Engineer: The target is UPF0146 protein HA275_00930, from a Halobacteriales archaeon.

Target sequence: MHSDSTTSLLSILRPFKRLVEVGIGSRFDVAHSLSENRIIVATDIHQCNPPDGVQFVLDDICDPLLDLYSKADIIYALNLPPELHQPTLNVALQVKSKFLFTTLGNDFPEIPVRIETTPGETIYWALE

Starting minibinder: QRFAARDLSDDDLEWLGLIAFIQRLRREYRAAGGKRFPRRELAELARAYSREYREQRRAARRQ

Here is the predicted structure of the unmutated complex.
């Protein structure tokens, strides 16, 4: 049912109970799957319409409303554009959240990370 | 929505309540003709919401 990417992401993310997805865009499968018995907040600079269970809030991670992120155990971002690596790290540091992300295939991390390779994704851990 | 209330902590309820509050403020602002709720004012209202929530929880525990 799930792709290798989704399977890998769910395996990594399911231990956390309060999660924020930055830049959710149009891909809802990970957040939707996690939302059954977890709190999932999703943000994006554009209005998105994820399934019920995902708490969507319009927000610009470069000028964030920090209280949206303040209870997160982990912030995660899928295919995070390079210009958002540092701004998202800044938010995660301020609210003392873990932070991981993935990139598009030719993009490289612009911030220090630990690399975790899975069958479906290369995961960049910015804050553990 | 099958969100079981017995699984939610006070911190969870505060966070969900804050998100709903922000969504409502923005919706009302747009309905009144606004475009973008001023960021600084929204942040101040969010902090006041969280402060009031915590004060109400403390008062309830003393009863």
């Amino acid at each position: 049912m799930h792709s290798d990417s989704t399977t890998s992401l769910l395996s990594i993310l399911r231990p956390f109970k309060r999660l924020v997805e930055v830049g959710i865009g149009s891909r809802f499968d990970v957040a939707h799957s996690l939302s059954e018995n977890r709190i999932i907040v999703a943000t994006d600079i554009h209005q998105c319409n994820p399934p019920d269970g995902v708490q969507f809030v319009l927000d610009d991670i470069c000028d964030p409303l920090l209280d949206l992120y303040s209870k997160a155990d982990i912030i995660y971002a899928l295919n995070l554009p390079p210009e958002l690596h540092q701004p998202t790290l800044n938010v995660a540091l301020q609210v003392k959240s873990k932070f991981l992300f993935t990139t598009l295939g030719n993009d490289f991390p612009e911030i220090p990370v630990r690399i975790e390779t899975t069958p479906g994704e290369t995961i960049y851990w910015a804050l553990e | 929505q099958r969100f079981a209330a017995r699984d939610l902590s006070d911190d969870d309820l505060e966070w969900l309540g804050l998100i709903a509050f922000i969504q409502r403020l923005r919706r009302e602002y747009r309905a009144a003709g606004g475009k973008r709720f001023p960021r600084r004012e929204l942040a101040e209202l969010a902090r006041a919401y969280s402060r009031e929530y915590r004060e109400q929880r403390r008062a309830a525990r003393r009863q």

Analyst: All structures and outcomes here are model predictions, with no experimental test behind them.

Engineer: What do L8→F and E14→D do to the binder's binding strength?

Analyst: Predicted binding strength decreases. In the binder's opening loop, F8 rests against target I39, which leucine only grazes. In the first helix, E14 forms a salt bridge with target K71 that D14 loses, perhaps because aspartate is too short. Binder L16 also leaves target Q55. Neither replacement can be blamed separately, and the starting design remains the current lead.

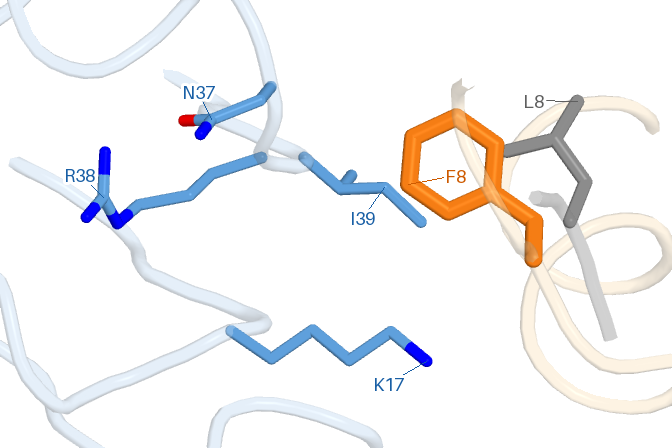
L8→F beside target K17, N37, R38 and I39, with the old side chain gray, the new one orange and target residues blue. Dashes in these pictures mark polar contacts in a single prediction; the description keeps to bonds found in a majority of the models.

Engineer: Compared with the current lead, does W15→A with I22→Y improve binding?

Analyst: No, predicted binding declines sharply, and the model cannot place this variant reliably. Both positions are in the first helix. W15 lies against target R18, V20, I39, V41, L68 and K71 and hydrogen bonds to the L68 backbone, while binder I22 meets target L65 and L68. Alanine probably leaves a greasy patch uncovered, and tyrosine may fit poorly, but there are no dependable new contacts to check.

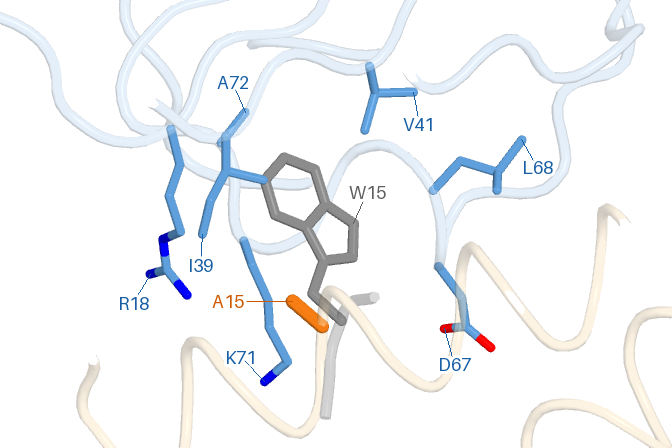
W15→A with target R18, I39, V41, L68 and K71.

Engineer: Is the Q1→N, Q23→I variant better, worse or a tie?

Analyst: Worse, by prediction. The binder's first residue has no lasting target contact in either form. In the first helix, Q23 hydrogen bonds to the backbone of target F56, whereas I23 leans on target V57. A strand's exposed backbone suits a polar partner, so losing that bond is the likelier cause.

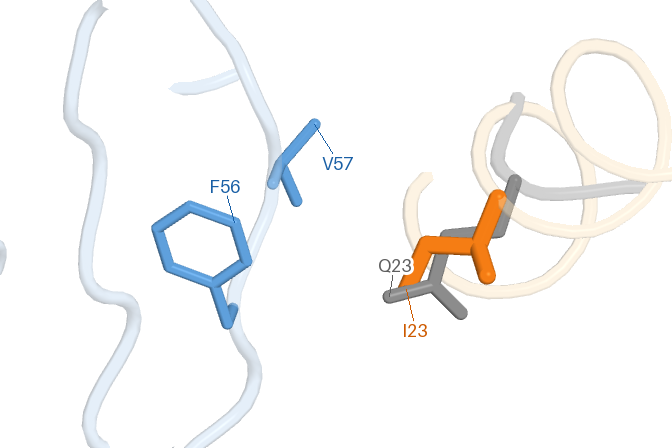
Q23→I near target F56 and V57.

Engineer: Are S9→N and L16→I bad news for binding?

Analyst: Neither good nor bad in the predictions. Binder loop position 9 shifts from brushing target R18 to brushing K17. In the first helix, I16 keeps leucine's contact with target I39 but gives up Q55, while binder I19 gains target L68. These small exchanges may cancel, and the current lead stays.

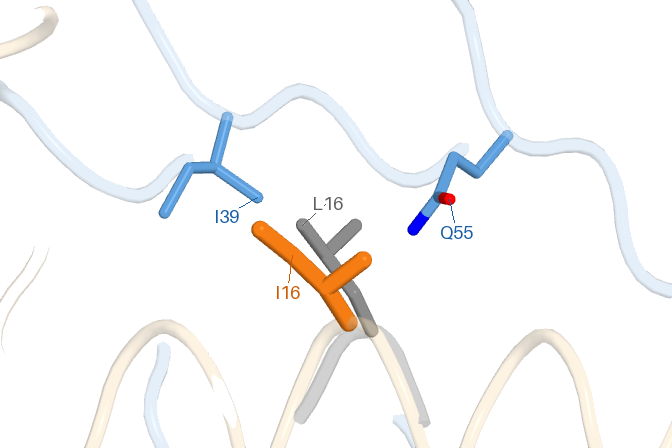
L16→I next to target I39 and Q55.

Engineer: Do I19→Y and R39→K make the binder less effective?

Analyst: Yes, it is predicted to bind much less effectively. In the first helix, Y19 keeps isoleucine's contacts with target V41 and V57 and adds L68, including a backbone hydrogen bond. In the second helix, K39 retains arginine's salt bridge to target D59 and hydrogen bond to the D63 backbone, but lies less closely against D63. Binder W15 gains target A72, and binder L16 loses target Q55. The contacts don't explain so large a drop, though tyrosine could be too bulky here.

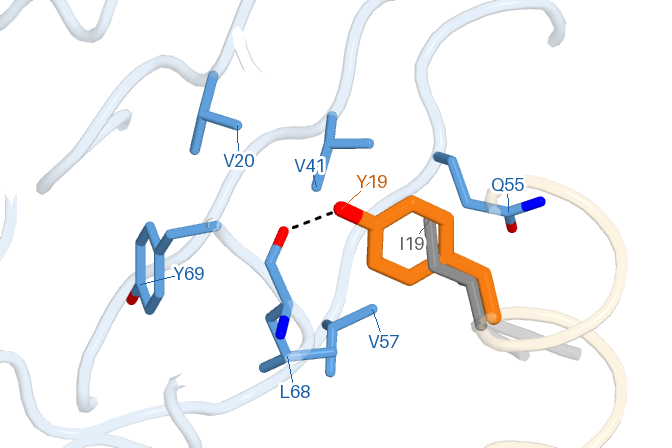
I19→Y among target V41, Q55, V57 and L68.

Engineer: What is the effect of combining L8→F, D12→Y and R47→K?

Analyst: Computed binding strength falls a long way. D12, in the first helix, forms a salt bridge with target R18. Y12 lies against target R18 and I39 but has no charge to offer. Binder loop position 8 only grazes target I39, and second-helix position 47 only grazes target D67, before and after. The lost charge pair and added bulk are plausible causes, though neither is isolated.

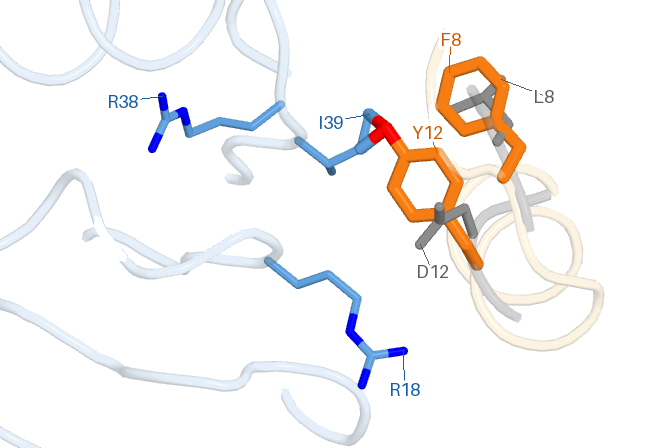
D12→Y and L8→F near target R18, R38 and I39.

Engineer: Does L18→V with R39→K bind better than the current lead?

Analyst: Yes, predicted binding improves, and this variant becomes the current lead. The smaller V18, in the first helix, eases away from target D67, and binder W15 gains a hydrogen bond to that residue's backbone. K39 moves its salt bridge from target D59 to D63 and keeps the backbone bond there. Lysine evidently can suit this acidic stretch, which casts suspicion on I19→Y for the earlier drop.

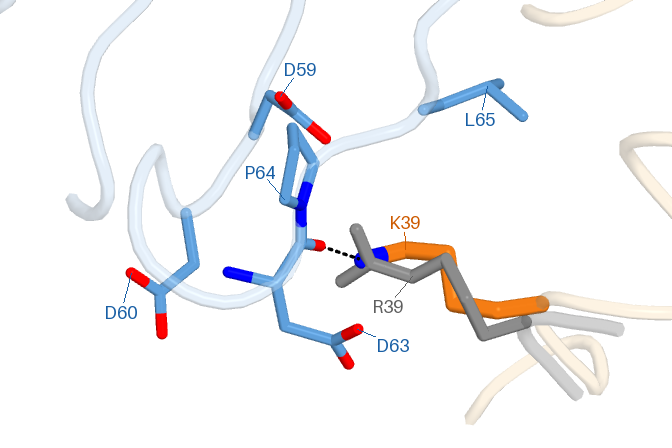
R39→K beside target D59, D60, D63 and L65.

Engineer: How would you rate R2→Y, D12→T and R26→K: better, worse or tied?

Analyst: A predicted tie, so none is kept. Y2 brings an unengaged part of the binder's loop against target N37 and R38. T12 replaces the salt bridge to target R18 with a hydrogen bond and loses I39. In the first helix, K26 preserves arginine's bond to the target L58 backbone and adds contact with V57. A small polar residue may suffice at binder position 12, or the other gains may mask a cost.

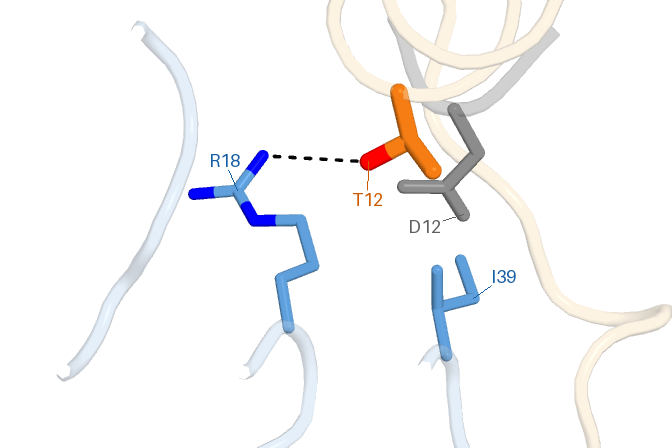
D12→T with target R18 and I39.

Engineer: Is pairing L8→F with W15→V bad news?

Analyst: Yes, binding is expected to weaken. Binder position 8 touches target I39 either way. V15, however, reaches only target K71, losing tryptophan's hydrophobic partners and its bonds to the D67 and L68 backbones. Binder I19 gains target V57, but valine seems too small to cover the patch that the ring spans.

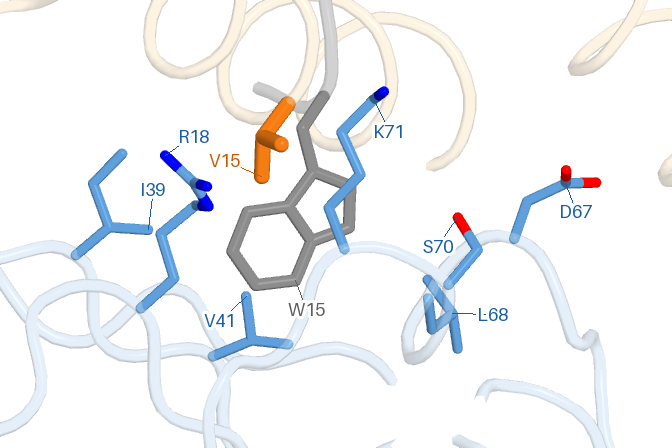
W15→V amid target I39, V41, D67, L68 and K71.

Engineer: Is the binder less effective with R6→E and I22→A?

Analyst: Yes, far less, according to the model. Binder loop residue 6 loses a faint touch on target N37. I22 sits against target L65, whereas A22 only skims V57, L65 and L68. Binder L8 and A46 also lose target I39 and D67, respectively, although binder R26 gains a salt bridge to target D59. Removing hydrophobic bulk at position 22 probably leaves a gap.

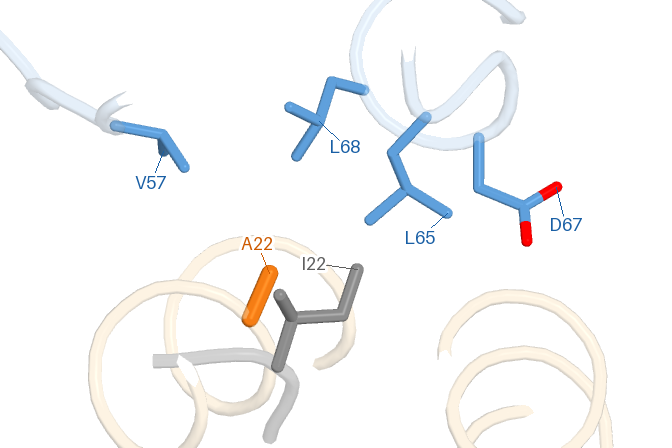
I22→A facing target V57, L65 and L68.

Engineer: How does binding strength respond to R6→Q and K39→Y?

Analyst: It drops steeply in the prediction. Q6 also loses the light contact with target N37. Binder Y39 lies against target D63 and L65, but lysine's salt bridge and backbone hydrogen bond to D63 are gone. Binder R26 gains contact with target L58. I infer that a neutral ring is a poor substitute for positive charge beside these aspartates.

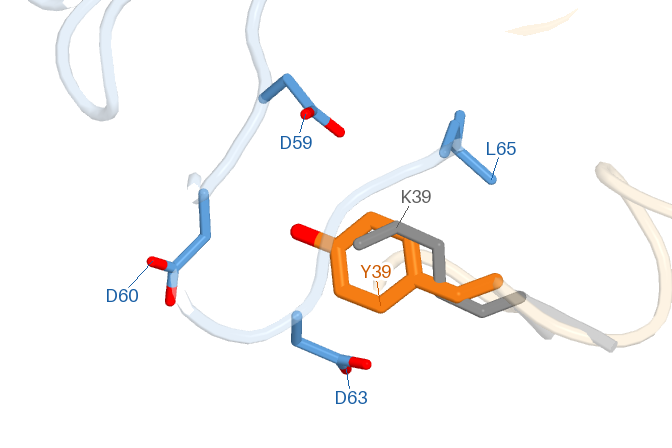
K39→Y near target D59, D63 and L65.

Engineer: Do R6→K and A46→S improve on the current lead?

Analyst: No, modelled binding is on a par. In the second helix, S46 keeps alanine's contact with target D67 and adds a hydrogen bond. Binder V18 and the backbone of binder R47 also engage D67, but binder I22 loses target L65. K6 loses target N37 too, here with no net penalty, which points toward positions 22 and 39 in the previous two variants.

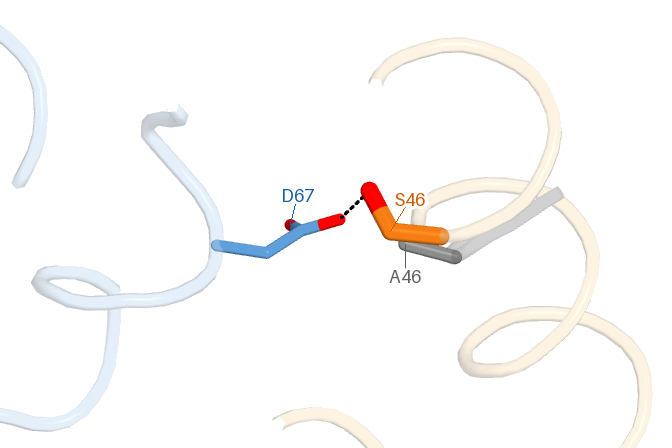
A46→S beside target D67.

Engineer: Where does the variant with W15→Y, A43→R and A46→I fall: better, worse or tied?

Analyst: Tied, as computed, so the current lead stands. Y15 retains target I39, V41, L68 and K71 and the L68 backbone bond, losing R18, V20 and the bond to D67. In the second helix, R43 hydrogen bonds to the target P64 backbone, where alanine only brushes L65 and D67. Binder I46 adds target L65 to its D67 contact. A smaller aromatic appears able to do much of tryptophan's job.

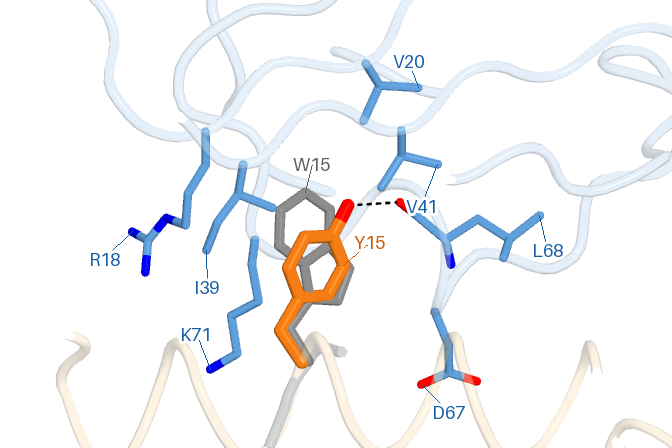
W15→Y with target R18, V20, I39, V41, L68 and K71.

Engineer: Would W15→F with R26→Q be bad news for binding?

Analyst: No, the prediction is good news, and this becomes the current lead. F15 covers target I39, V41, L68 and K71 without tryptophan's hydrogen bonds, suggesting that the ring matters more. Q26 keeps the bond to the target L58 backbone and nestles against that residue. Binder R30 and R36 gain hydrogen bonds to target Q47 and the I45 backbone, respectively. Binder K39 loses its backbone bond to target D63, and binder A46 leaves target D67. The two replacements share the credit.

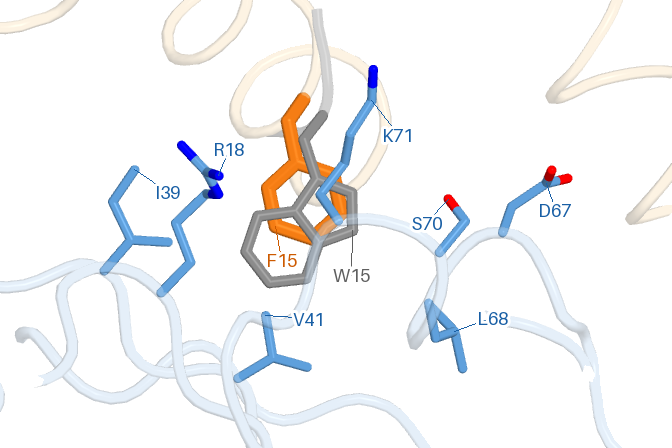
W15→F among target I39, V41, L68 and K71.

Engineer: Do I19→T, S50→V and R57→Q leave the binder less effective?

Analyst: No, it is predicted to be more effective, and this variant takes over as the current lead. T19 keeps target V41 but releases Q55 and L68. In the second helix, V50 reaches target D67, which serine does not, while position 57 stays unengaged. Binder D11 gains a salt bridge to target K71, and binder D12 meets target K17. Binder F15 loses target L68, and binder Q23 loses a bond to target Q55. The helices may settle more favorably, but no single replacement can claim the gain.

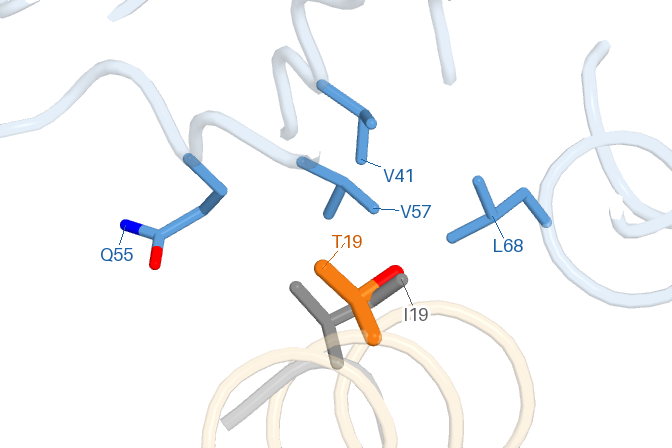
I19→T near target V41, Q55, V57 and L68.

Engineer: What impact do D11→N and V50→T have?

Analyst: Predicted binding strength goes down. In the first helix, N11 still touches target K71, but a hydrogen bond replaces the salt bridge. T50 trades valine's nonpolar contact with target D67 for a hydrogen bond, and binder R47 loses its salt bridge to D67. Neutral hydrogen bonds seem not to repay the lost charge pairs.

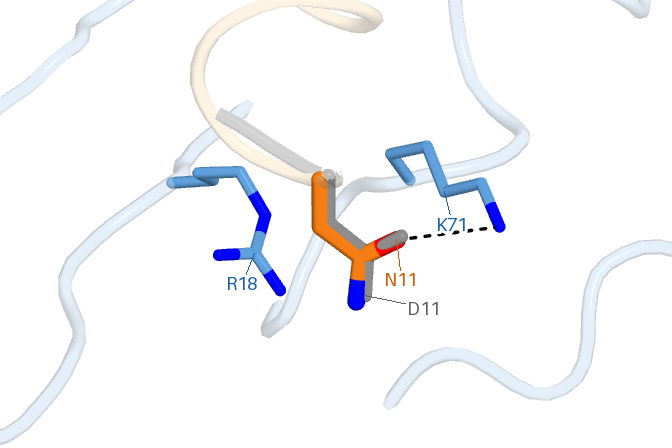
D11→N with target R18 and K71.

Engineer: Against the current lead, is binding better with L8→V and A46→I?

Analyst: No, it is expected to decline. V8 loses leucine's light contacts with target K17 and I39. I46 presses against target L65 and D67, and binder T19 gains target Q55, but binder R47 loses its salt bridge and backbone bond to D67. Isoleucine may displace that neighbor, although it also appears in an earlier tie, so any cost probably depends on context.

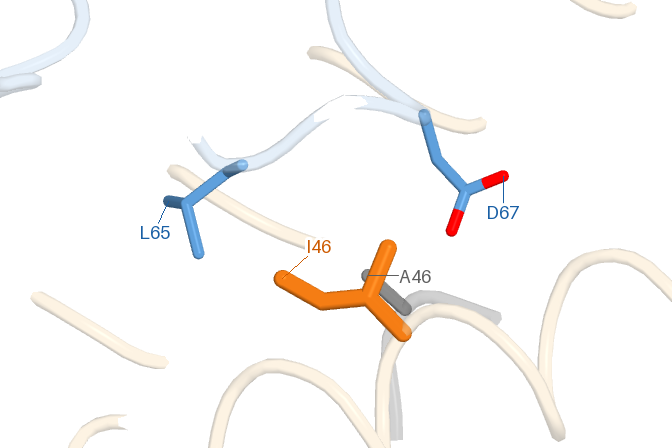
A46→I against target L65 and D67.

Engineer: Which design is best overall?

Analyst: The current lead, carrying W15→F, L18→V, I19→T, R26→Q, R39→K, S50→V and R57→Q. It is predicted to bind far better than the start, with a confidently modelled interface.

Final sequence: QRFAARDLSDDDLEFLGVTAFIQRLQREYRAAGGKRFPKRELAELARAYVREYREQQRAARRQ

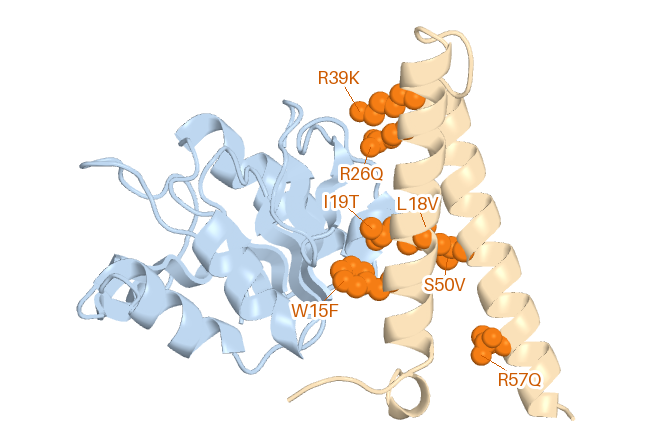
The whole final complex, with the target pale blue, the binder pale orange and side chains that differ from the start as orange spheres.

Engineer: What does this target want from a binder?

Analyst: The predictions favor a hydrophobic center with polar and charged edges. Binder position 15 suits an aromatic ring, phenylalanine in the best design, over target V20, I39 and V41. Around it, binder L16, T19, I22 and L42 meet target I39, V41, L68 and L65, respectively, and binder V18 and V50 flank target D67.

At the edges, they favor glutamines at binder positions 23 and 26 for the backbones of target F56 and L58. Acidic binder residues at 11, 12 and 14 face target K17, R18 and K71, while basic ones at 39 and 47 pair with target D63 and D67.

They argue against small side chains at binder positions 15 and 22, tyrosine at 12, 19, 22 or 39, and isoleucine at 23. Variants that replace L8 or neutralize D11 also fare worse. Because the replacements come in groups, each preference is an inference, and extra contacts alone do not ensure better predicted binding.